# Nanobody design against LYR motif-containing protein 2

The site on LYR motif-containing protein 2 from Bdelloidea poses a problem of mixed chemistry. Its largely helical surface sets methionine, leucine and aromatic side chains beside glutamates, histidine and arginine, so a binder has to cover greasy patches while accommodating the polar groups around them.

Target sequence: MNQLSLKHFIVRSQVVALYRDIMRTLLKIDDQDYRKEMREWARTEFNRCRKLTDLGEIRTQVALGRRHLNELKLTMQMAS

Starting nanobody (VHH): EVQLVESGGGLVQAGGSLRLSCVASGISSLKYWAAWYRQPPGNERDWVATIVSKNTAYADSVKGRFTVSRDNAKNTLYLQMNSLEPEDTATYYCWDFRNRIWGQGTLVTVSS

This is the structural model for those sequences.
Amino acid sequence: MNQLSLKHFIVRSQVVALYRDIMRTLLKIDDQDYRKEMREWARTEFNRCRKLTDLGEIRTQVALGRRHLNELKLTMQMAS
Amino acid sequence: EVQLVESGGGLVQAGGSLRLSCVASGISSLKYWAAWYRQPPGNERDWVATIVSKNTAYADSVKGRFTVSRDNAKNTLYLQMNSLEPEDTATYYCWDFRNRIWGQGTLVTVSS
């Protein structure tokens, strides 16, 4: 009962945090057209993840997203 | 529908070089955010390299040996692999972040 509601809350909070971090990282892209396309991708992905209802699938998507975010962060750091 | 096709794999001696290509048909993320991954036999898919705009990054195991690049006019992503080692043996994939699809992969076998 309470544990399932807590698990849903935690997982949804992780999705929000992930996509906020992605958006913050995308602000580092200098090219305005690239930045616009990447932000639209991130918004689409966020909305897709919000529609998921299975906790296992949501956890998988958060984990994959965190890996991709780390790769993106490395790419933006190496350029600077 | 969007398809990714990797090519350029093959059998090569250690120390050799190969150039992989990934061509996208349709609307993809290759010209914005593109990445190469590889899957060694019996193992999970590992990140190899990423390119975003003019920025690139590489996994530690391939730094200095591999170079990612792209030709946006041809909708093509490249991976130049130099100084190949047996540990580089894997099926190489490009990943389309927009459509969340993999290509079918291109096998690279590096013999000792």

Numbering runs sequentially along each chain and follows no antibody scheme. All structures and binding outcomes here are computed predictions, with no affinity measurements behind them. Each step applies one or more swaps to the running best, which at first is the starting nanobody.

## CDR2 beside target Thr75

Per the model, binding after A57G moves upward relative to the running best. Binder Ala57 lies against target Leu74 and Thr75, whereas glycine only grazes Thr75. Contacts from binder Asn55 to target Ala79 and from binder Trp95 to target His68 also disappear. Lost contacts do not account for a gain, but dropping the methyl group may let the nanobody settle more comfortably against the helix. A57G is carried forward.

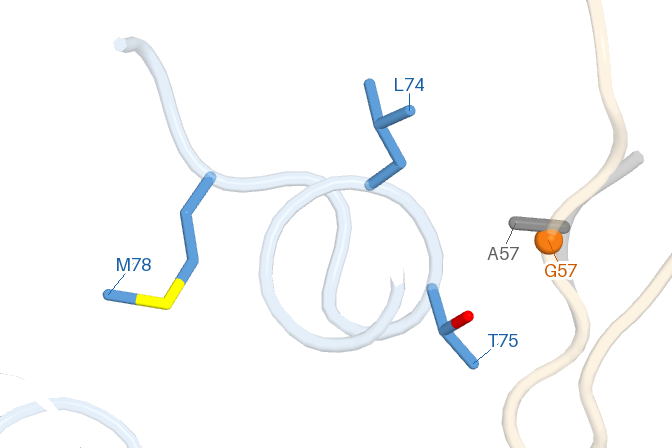
A57G beside target Leu74, Thr75 and Met78, with the old side chain in gray, the new one in orange and target residues in blue. In every panel, a dashed line is a polar contact in that particular model; only those that persist from model to model count as bonds in the text.

The T50L+G57Y variant is predicted to bind far less tightly than the running best. Binder Thr50 and Gly57 both border target Thr75, and with larger residues at both positions the model finds no reliable binding arrangement. Crowding is a plausible cause, though neither swap can be blamed alone.

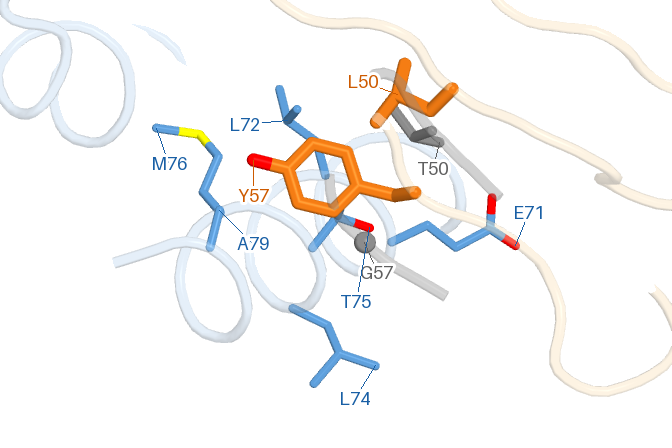
T50L+G57Y with target Glu71, Leu72, Leu74 and Thr75.

## The loops facing target His68 and Trp41

For this binder, F97Q is predicted to be binding-neutral. In CDR3, Phe97 rests on target His68 and makes a backbone hydrogen bond to target Trp41. Glutamine gives up that bond, but keeps the His68 contact and hydrogen-bonds to it. Elsewhere, binder Arg98 gains contact with Trp41 while hydrogen bonds to target Tyr34 are lost, so the changes may offset one another. The running best keeps Phe97.

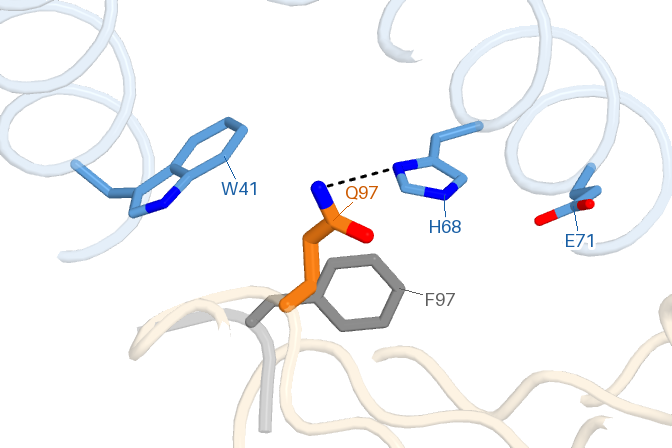
F97Q with target Trp41, His68 and Glu71.

If the binder takes on W33F+I51P, its modelled engagement with the target is severely impaired. Phenylalanine at CDR1 position 33 retains the tryptophan's contacts with target Met38 and Trp41 and adds Glu37. In CDR2, Ile51 has no lasting target contact, while Pro51 makes a backbone hydrogen bond to target Tyr34. However, binder Tyr37 and Thr50 lose their packing against target Glu71 and Thr75. The smaller ring, the proline's backbone constraint, or both may shift the nanobody.

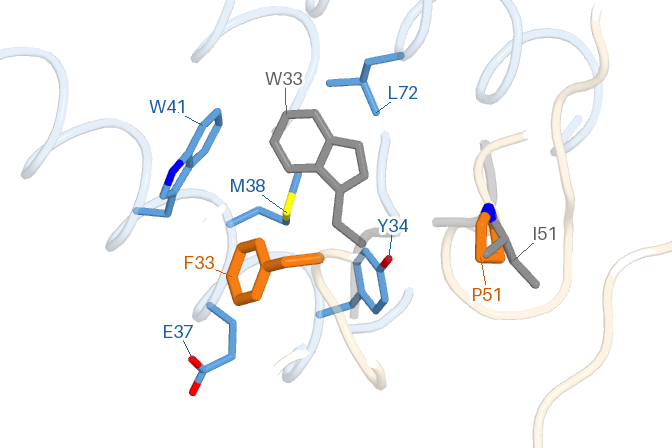
W33F+I51P with target Tyr34, Glu37, Met38 and Trp41.

## CDR2 near target Ile29 and Leu72

Following V52I, the predicted complex is about as stable as the running best. Binder Val52 sits against target Leu72 and Thr75, and isoleucine also reaches Ile29. This mostly nonpolar patch appears to accept an extra carbon without rewarding it, and valine stays.

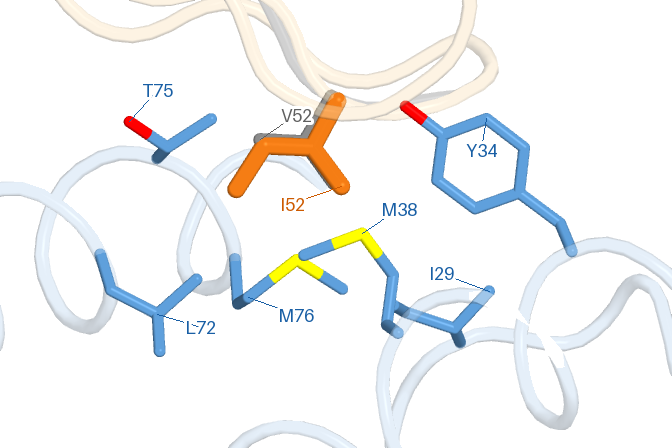
V52I with target Ile29, Leu72 and Thr75.

For N55W, the computed call on binding is neutral. Binder Asn55 touches target Thr75 and Met76, and the indole extends that coverage to Ile29 and Ala79. Binder Lys31 and Arg70 meanwhile lose their hydrogen bonds to target Tyr34, which may cancel any benefit. The swap is not kept.

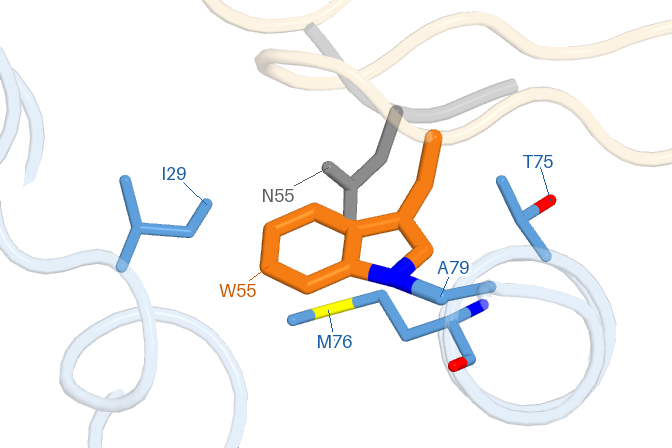
N55W with target Ile29, Thr75, Met76 and Ala79.

After I51V+V52Q, modelled binding moves sharply downward. No dependable pose emerges, so there are no new contacts to read. Binder Ile51 has no persistent contact to lose, but Val52 faces target Leu72 and Thr75, where a buried amide could be costly. The pair leaves that explanation unconfirmed.

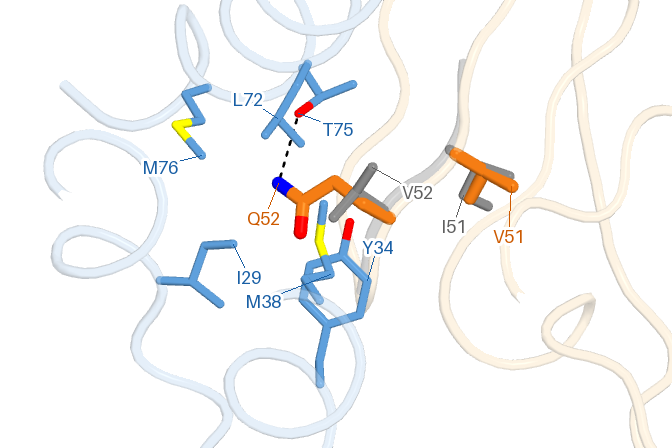
I51V+V52Q with target Ile29, Leu72, Thr75 and Met76.

## Around target Met38 and Trp41

The Y32I+W33L variant is expected to bind less tightly than the running best. In CDR1, isoleucine preserves the contacts of Tyr32 with target Tyr34 and Glu37 and adds Met38. Leucine at position 33 keeps target Met38 but no longer reaches Trp41. Losing that aromatic contact may matter, although both binder rings are removed together.

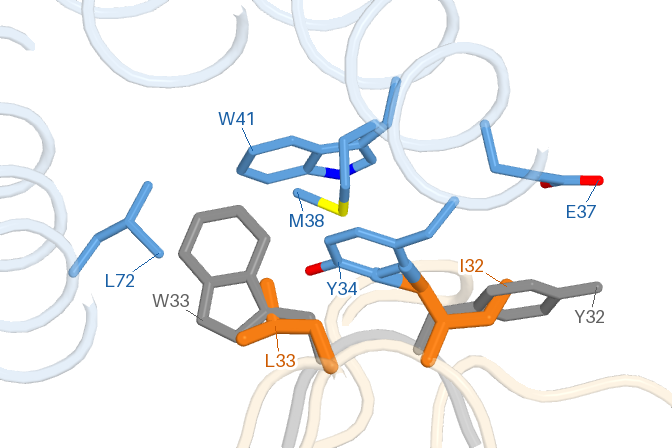
Y32I+W33L with target Tyr34, Glu37, Met38 and Trp41.

In the model, V52L+F97L greatly hinders binding. Compared with valine, binder Leu52 keeps target Leu72 but trades Thr75 for Tyr34 and Met76. Binder Leu97 leaves target His68 for Met38 and Trp41, and the hydrogen bonds from binder Lys31 and Arg70 to Tyr34 vanish. Both positions remain hydrophobic, which suggests a problem of shape at one or both.

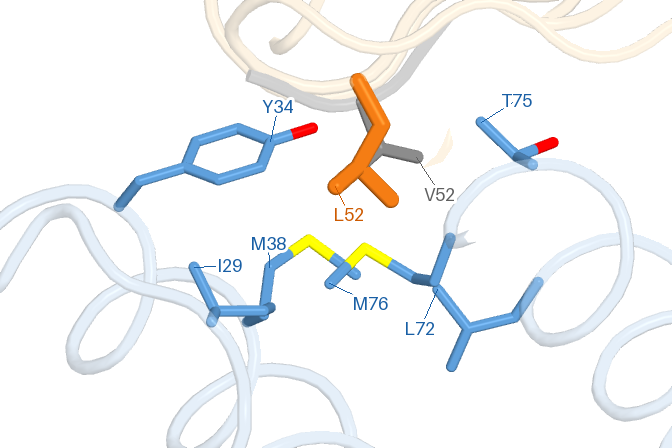
V52L with target Tyr34, Leu72, Thr75 and Met76.

With F97M, the binder's predicted engagement is enhanced. Methionine keeps the phenylalanine's contact with target His68 and lies against Trp41 in place of the backbone hydrogen bond. Binder Tyr32, Ser53 and Arg98 gain contacts with target Met38, Ile29 and Trp41 respectively, though hydrogen bonds to Tyr34 are lost. An unbranched, nonpolar chain may fit here better than a rigid ring or glutamine's polar tip. F97M joins the running best.

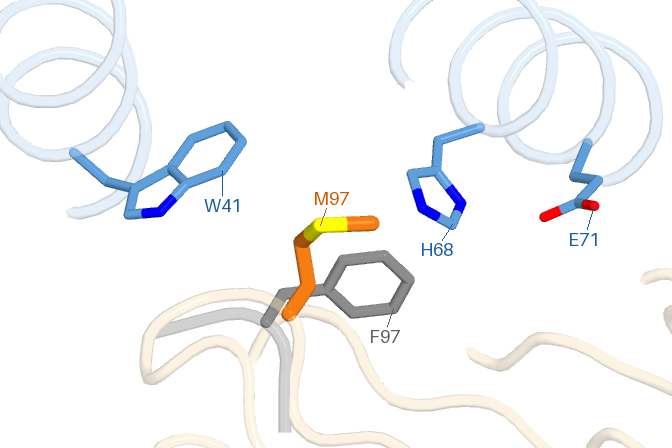
F97M with target Trp41, His68 and Glu71.

Following T50S+W95T, the modelled complex is more stable. Serine maintains the contact of binder Thr50 with target Thr75. In CDR3, Trp95 only brushes target His68, and threonine has no sustained contact. Binder Lys31 and Ser53 gain backbone hydrogen bonds to target Tyr34 and Val52 reaches Ile29, while the salt bridge from binder Arg98 to target Glu37 is among the losses. Less bulk may allow better seating, but the credit belongs to the pair. Both swaps are carried forward.

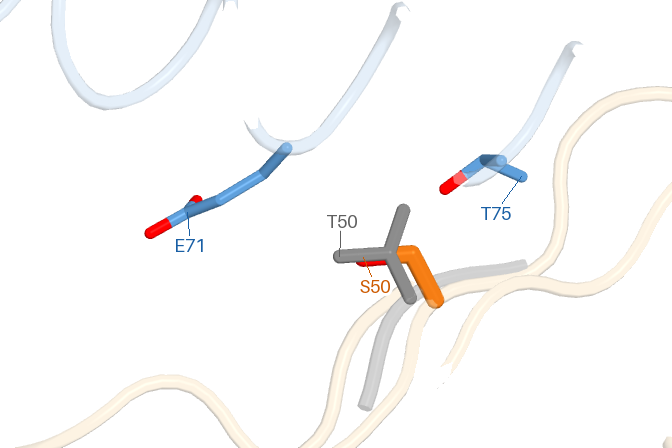
T50S with target Glu71 and Thr75.

The reversion M97F receives an unfavorable binding prediction. Like methionine, phenylalanine contacts target His68, and it regains its backbone hydrogen bond to Trp41. Binder Arg98 loses its own bond to Trp41 while forming a salt bridge with target Glu37, and binder Val52 loses target Ile29. Methionine is thus preferred in this background too, and it stays.

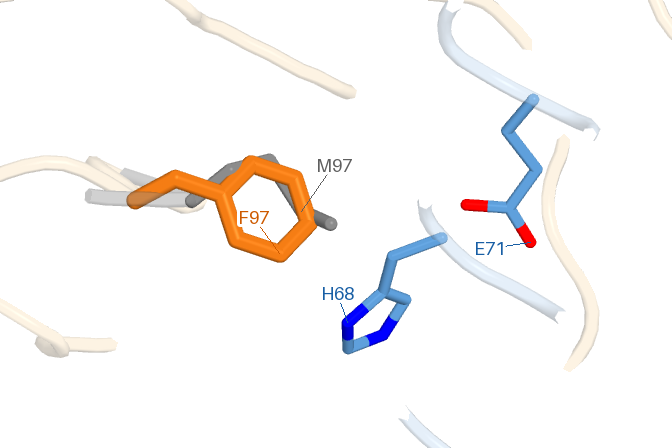
M97F with target His68 and Glu71.

Per the model, binding after W33Y+R100Y falls steeply. Binder Trp33 spans target Met38, Trp41, His68 and Leu72, while tyrosine holds only Met38 and Leu72. In CDR3, Arg100 forms a salt bridge with target Glu45 and a hydrogen bond with Gln61, despite the like charge of nearby Arg48. Tyr100 makes no steady contact. Either loss could contribute to the drop.

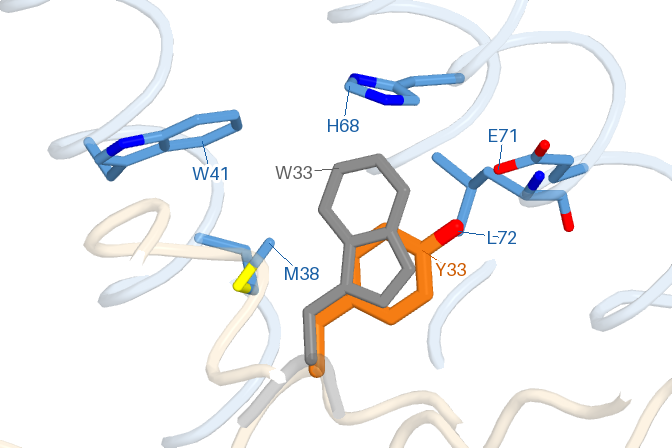
W33Y with target Met38, Trp41, His68 and Leu72.

## From target Thr75 across to Tyr34

The G57V variant is predicted to bind much less tightly than the running best. Where binder Gly57 skims target Leu74 and Thr75, valine presses on both and on Met78. Binder Tyr37 loses its packing on target Glu71, and binder Val52 loses Ile29 and Met76. Together with the alanine and tyrosine variants, this suggests that a side chain here props the surfaces apart.

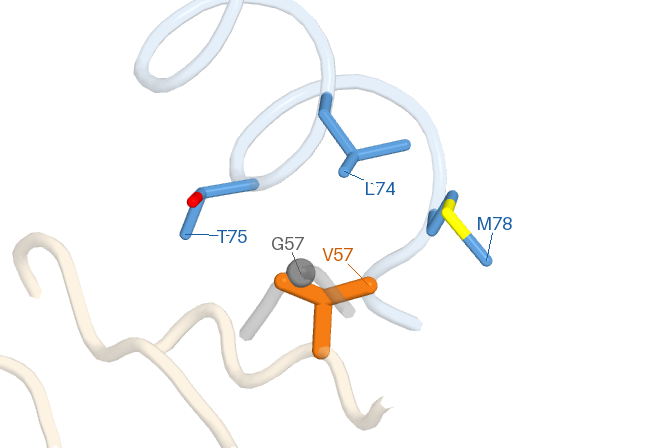
G57V with target Leu74, Thr75 and Met78.

K31R is binding-neutral in the model. This CDR1 position hydrogen-bonds to target Tyr34 through its backbone, which lysine and arginine do equally well. Binder Arg70 loses its bond to Tyr34 without apparent cost. Lysine stays.

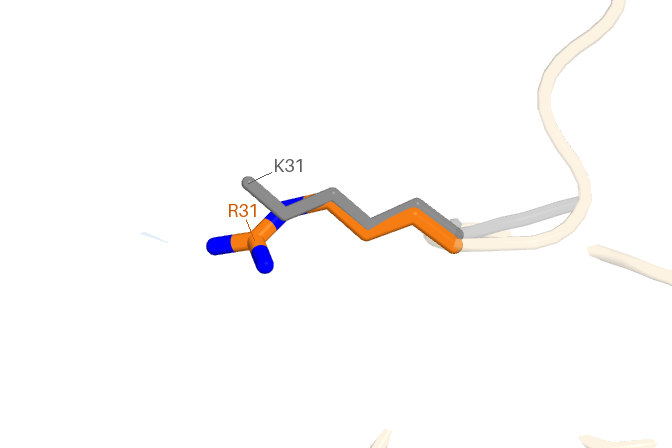
K31R, with no target residue close enough to be drawn.

If the binder takes on R98K, its engagement will likely be preserved. In CDR3, Arg98 hydrogen-bonds to the backbone of target Glu37 and lies against Met38 and Trp41. Lysine gives up Met38 and forms a salt bridge with Glu37, while keeping the packing and backbone hydrogen bond to Trp41. Either long cationic side chain seems to serve, and arginine is retained.

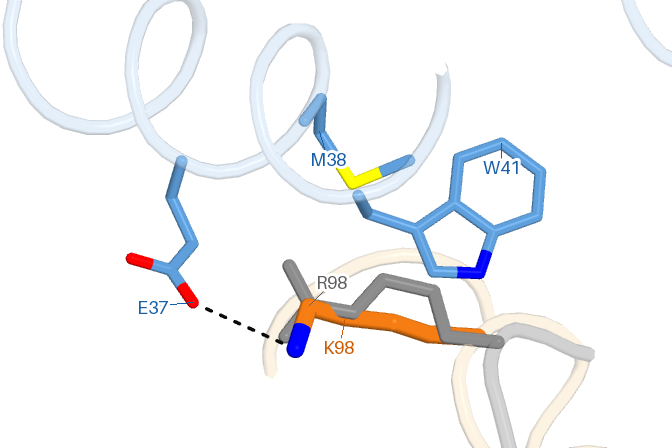
R98K with target Glu37, Met38 and Trp41.

Following S50R, the computed complex is far less stable. Arginine exchanges the serine's contact with target Thr75 for a salt bridge with Glu71. Binder Tyr32 loses target Met38, Trp33 loses Leu72, and Ser53 loses its backbone bond to Tyr34. The ion pair probably cannot pay for fitting so large a residue into this space.

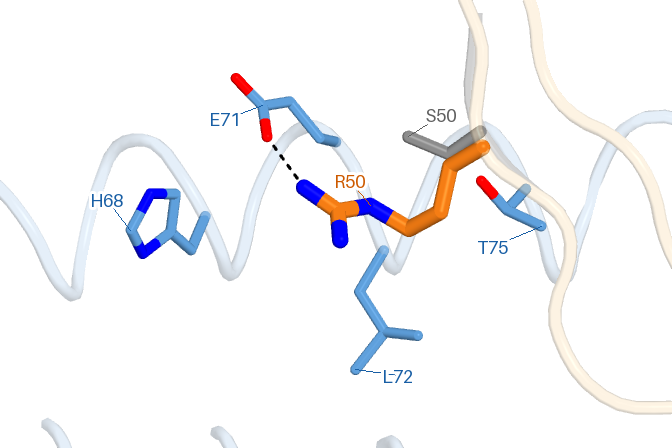
S50R with target His68, Glu71, Leu72 and Thr75.

For W33F alone, the predicted effect on binding is strongly unfavorable. Phenylalanine keeps target Met38 and Trp41 but loses the tryptophan's contacts with His68 and Leu72. Binder Tyr32 and Val52 also lose packing. The full indole appears necessary to span these target residues, consistent with the paired swaps at this position.

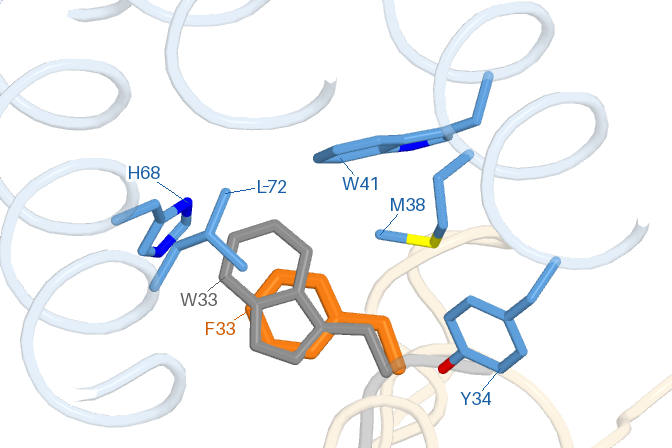
W33F with target Met38, Trp41, His68 and Leu72.

After Y32L+V52I, modelled binding moves far downward. Binder Tyr32 contacts target Tyr34, Glu37 and Met38 and makes a backbone hydrogen bond to Tyr34, while leucine keeps only Glu37. Binder Ile52 retains the valine's contacts except Tyr34, and Ser53 and Arg70 lose their bonds to that same target residue. The earlier neutral result for V52I casts suspicion on Y32L, but it comes from a different background.

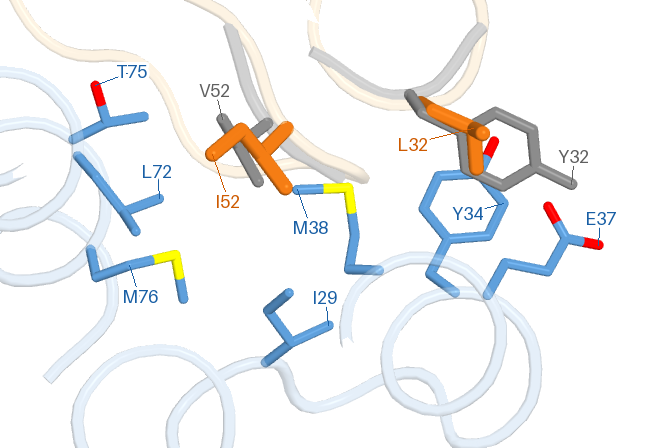
Y32L+V52I with target Tyr34, Glu37, Met38 and Leu72.

## The whole interface

The best design overall carries T50S+A57G+W95T+F97M. It is predicted to bind far better than the starting nanobody, and its interface is modelled with confidence.

Final sequence: EVQLVESGGGLVQAGGSLRLSCVASGISSLKYWAAWYRQPPGNERDWVASIVSKNTGYADSVKGRFTVSRDNAKNTLYLQMNSLEPEDTATYYCTDMRNRIWGQGTLVTVSS

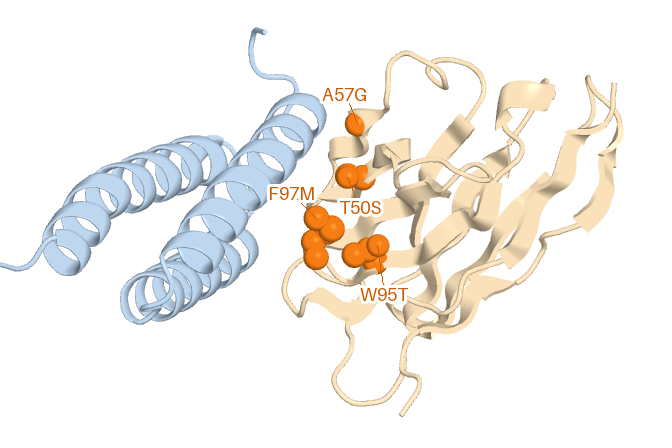
The final complex, with the target in pale blue, the binder in pale orange and side chains that differ from the start as orange spheres.

The predictions favor tryptophan at binder position 33, spanning target Met38, Trp41, His68 and Leu72. Beside it, Tyr32 and the backbones of Lys31 and Ser53 engage target Tyr34. Position 52 suits a beta-branched hydrophobic residue against target Ile29, Leu72 and Thr75, while framework Tyr37 and Trp47 cover target Glu71 and Leu74.

In CDR3, the model prefers methionine at 97 against target His68 and accepts arginine or lysine at 98 near Glu37 and Trp41. Arg100 supplies a partner for target Glu45 and Gln61, although its contribution is not isolated. Near target Thr75, the predictions favor glycine at 57 and a small residue at 50, with serine there supported only in combination with Thr95.

The changes to avoid, on these predictions, are a smaller side chain at 33 and added bulk at 50 or 57, even when that bulk brings a new contact or a salt bridge.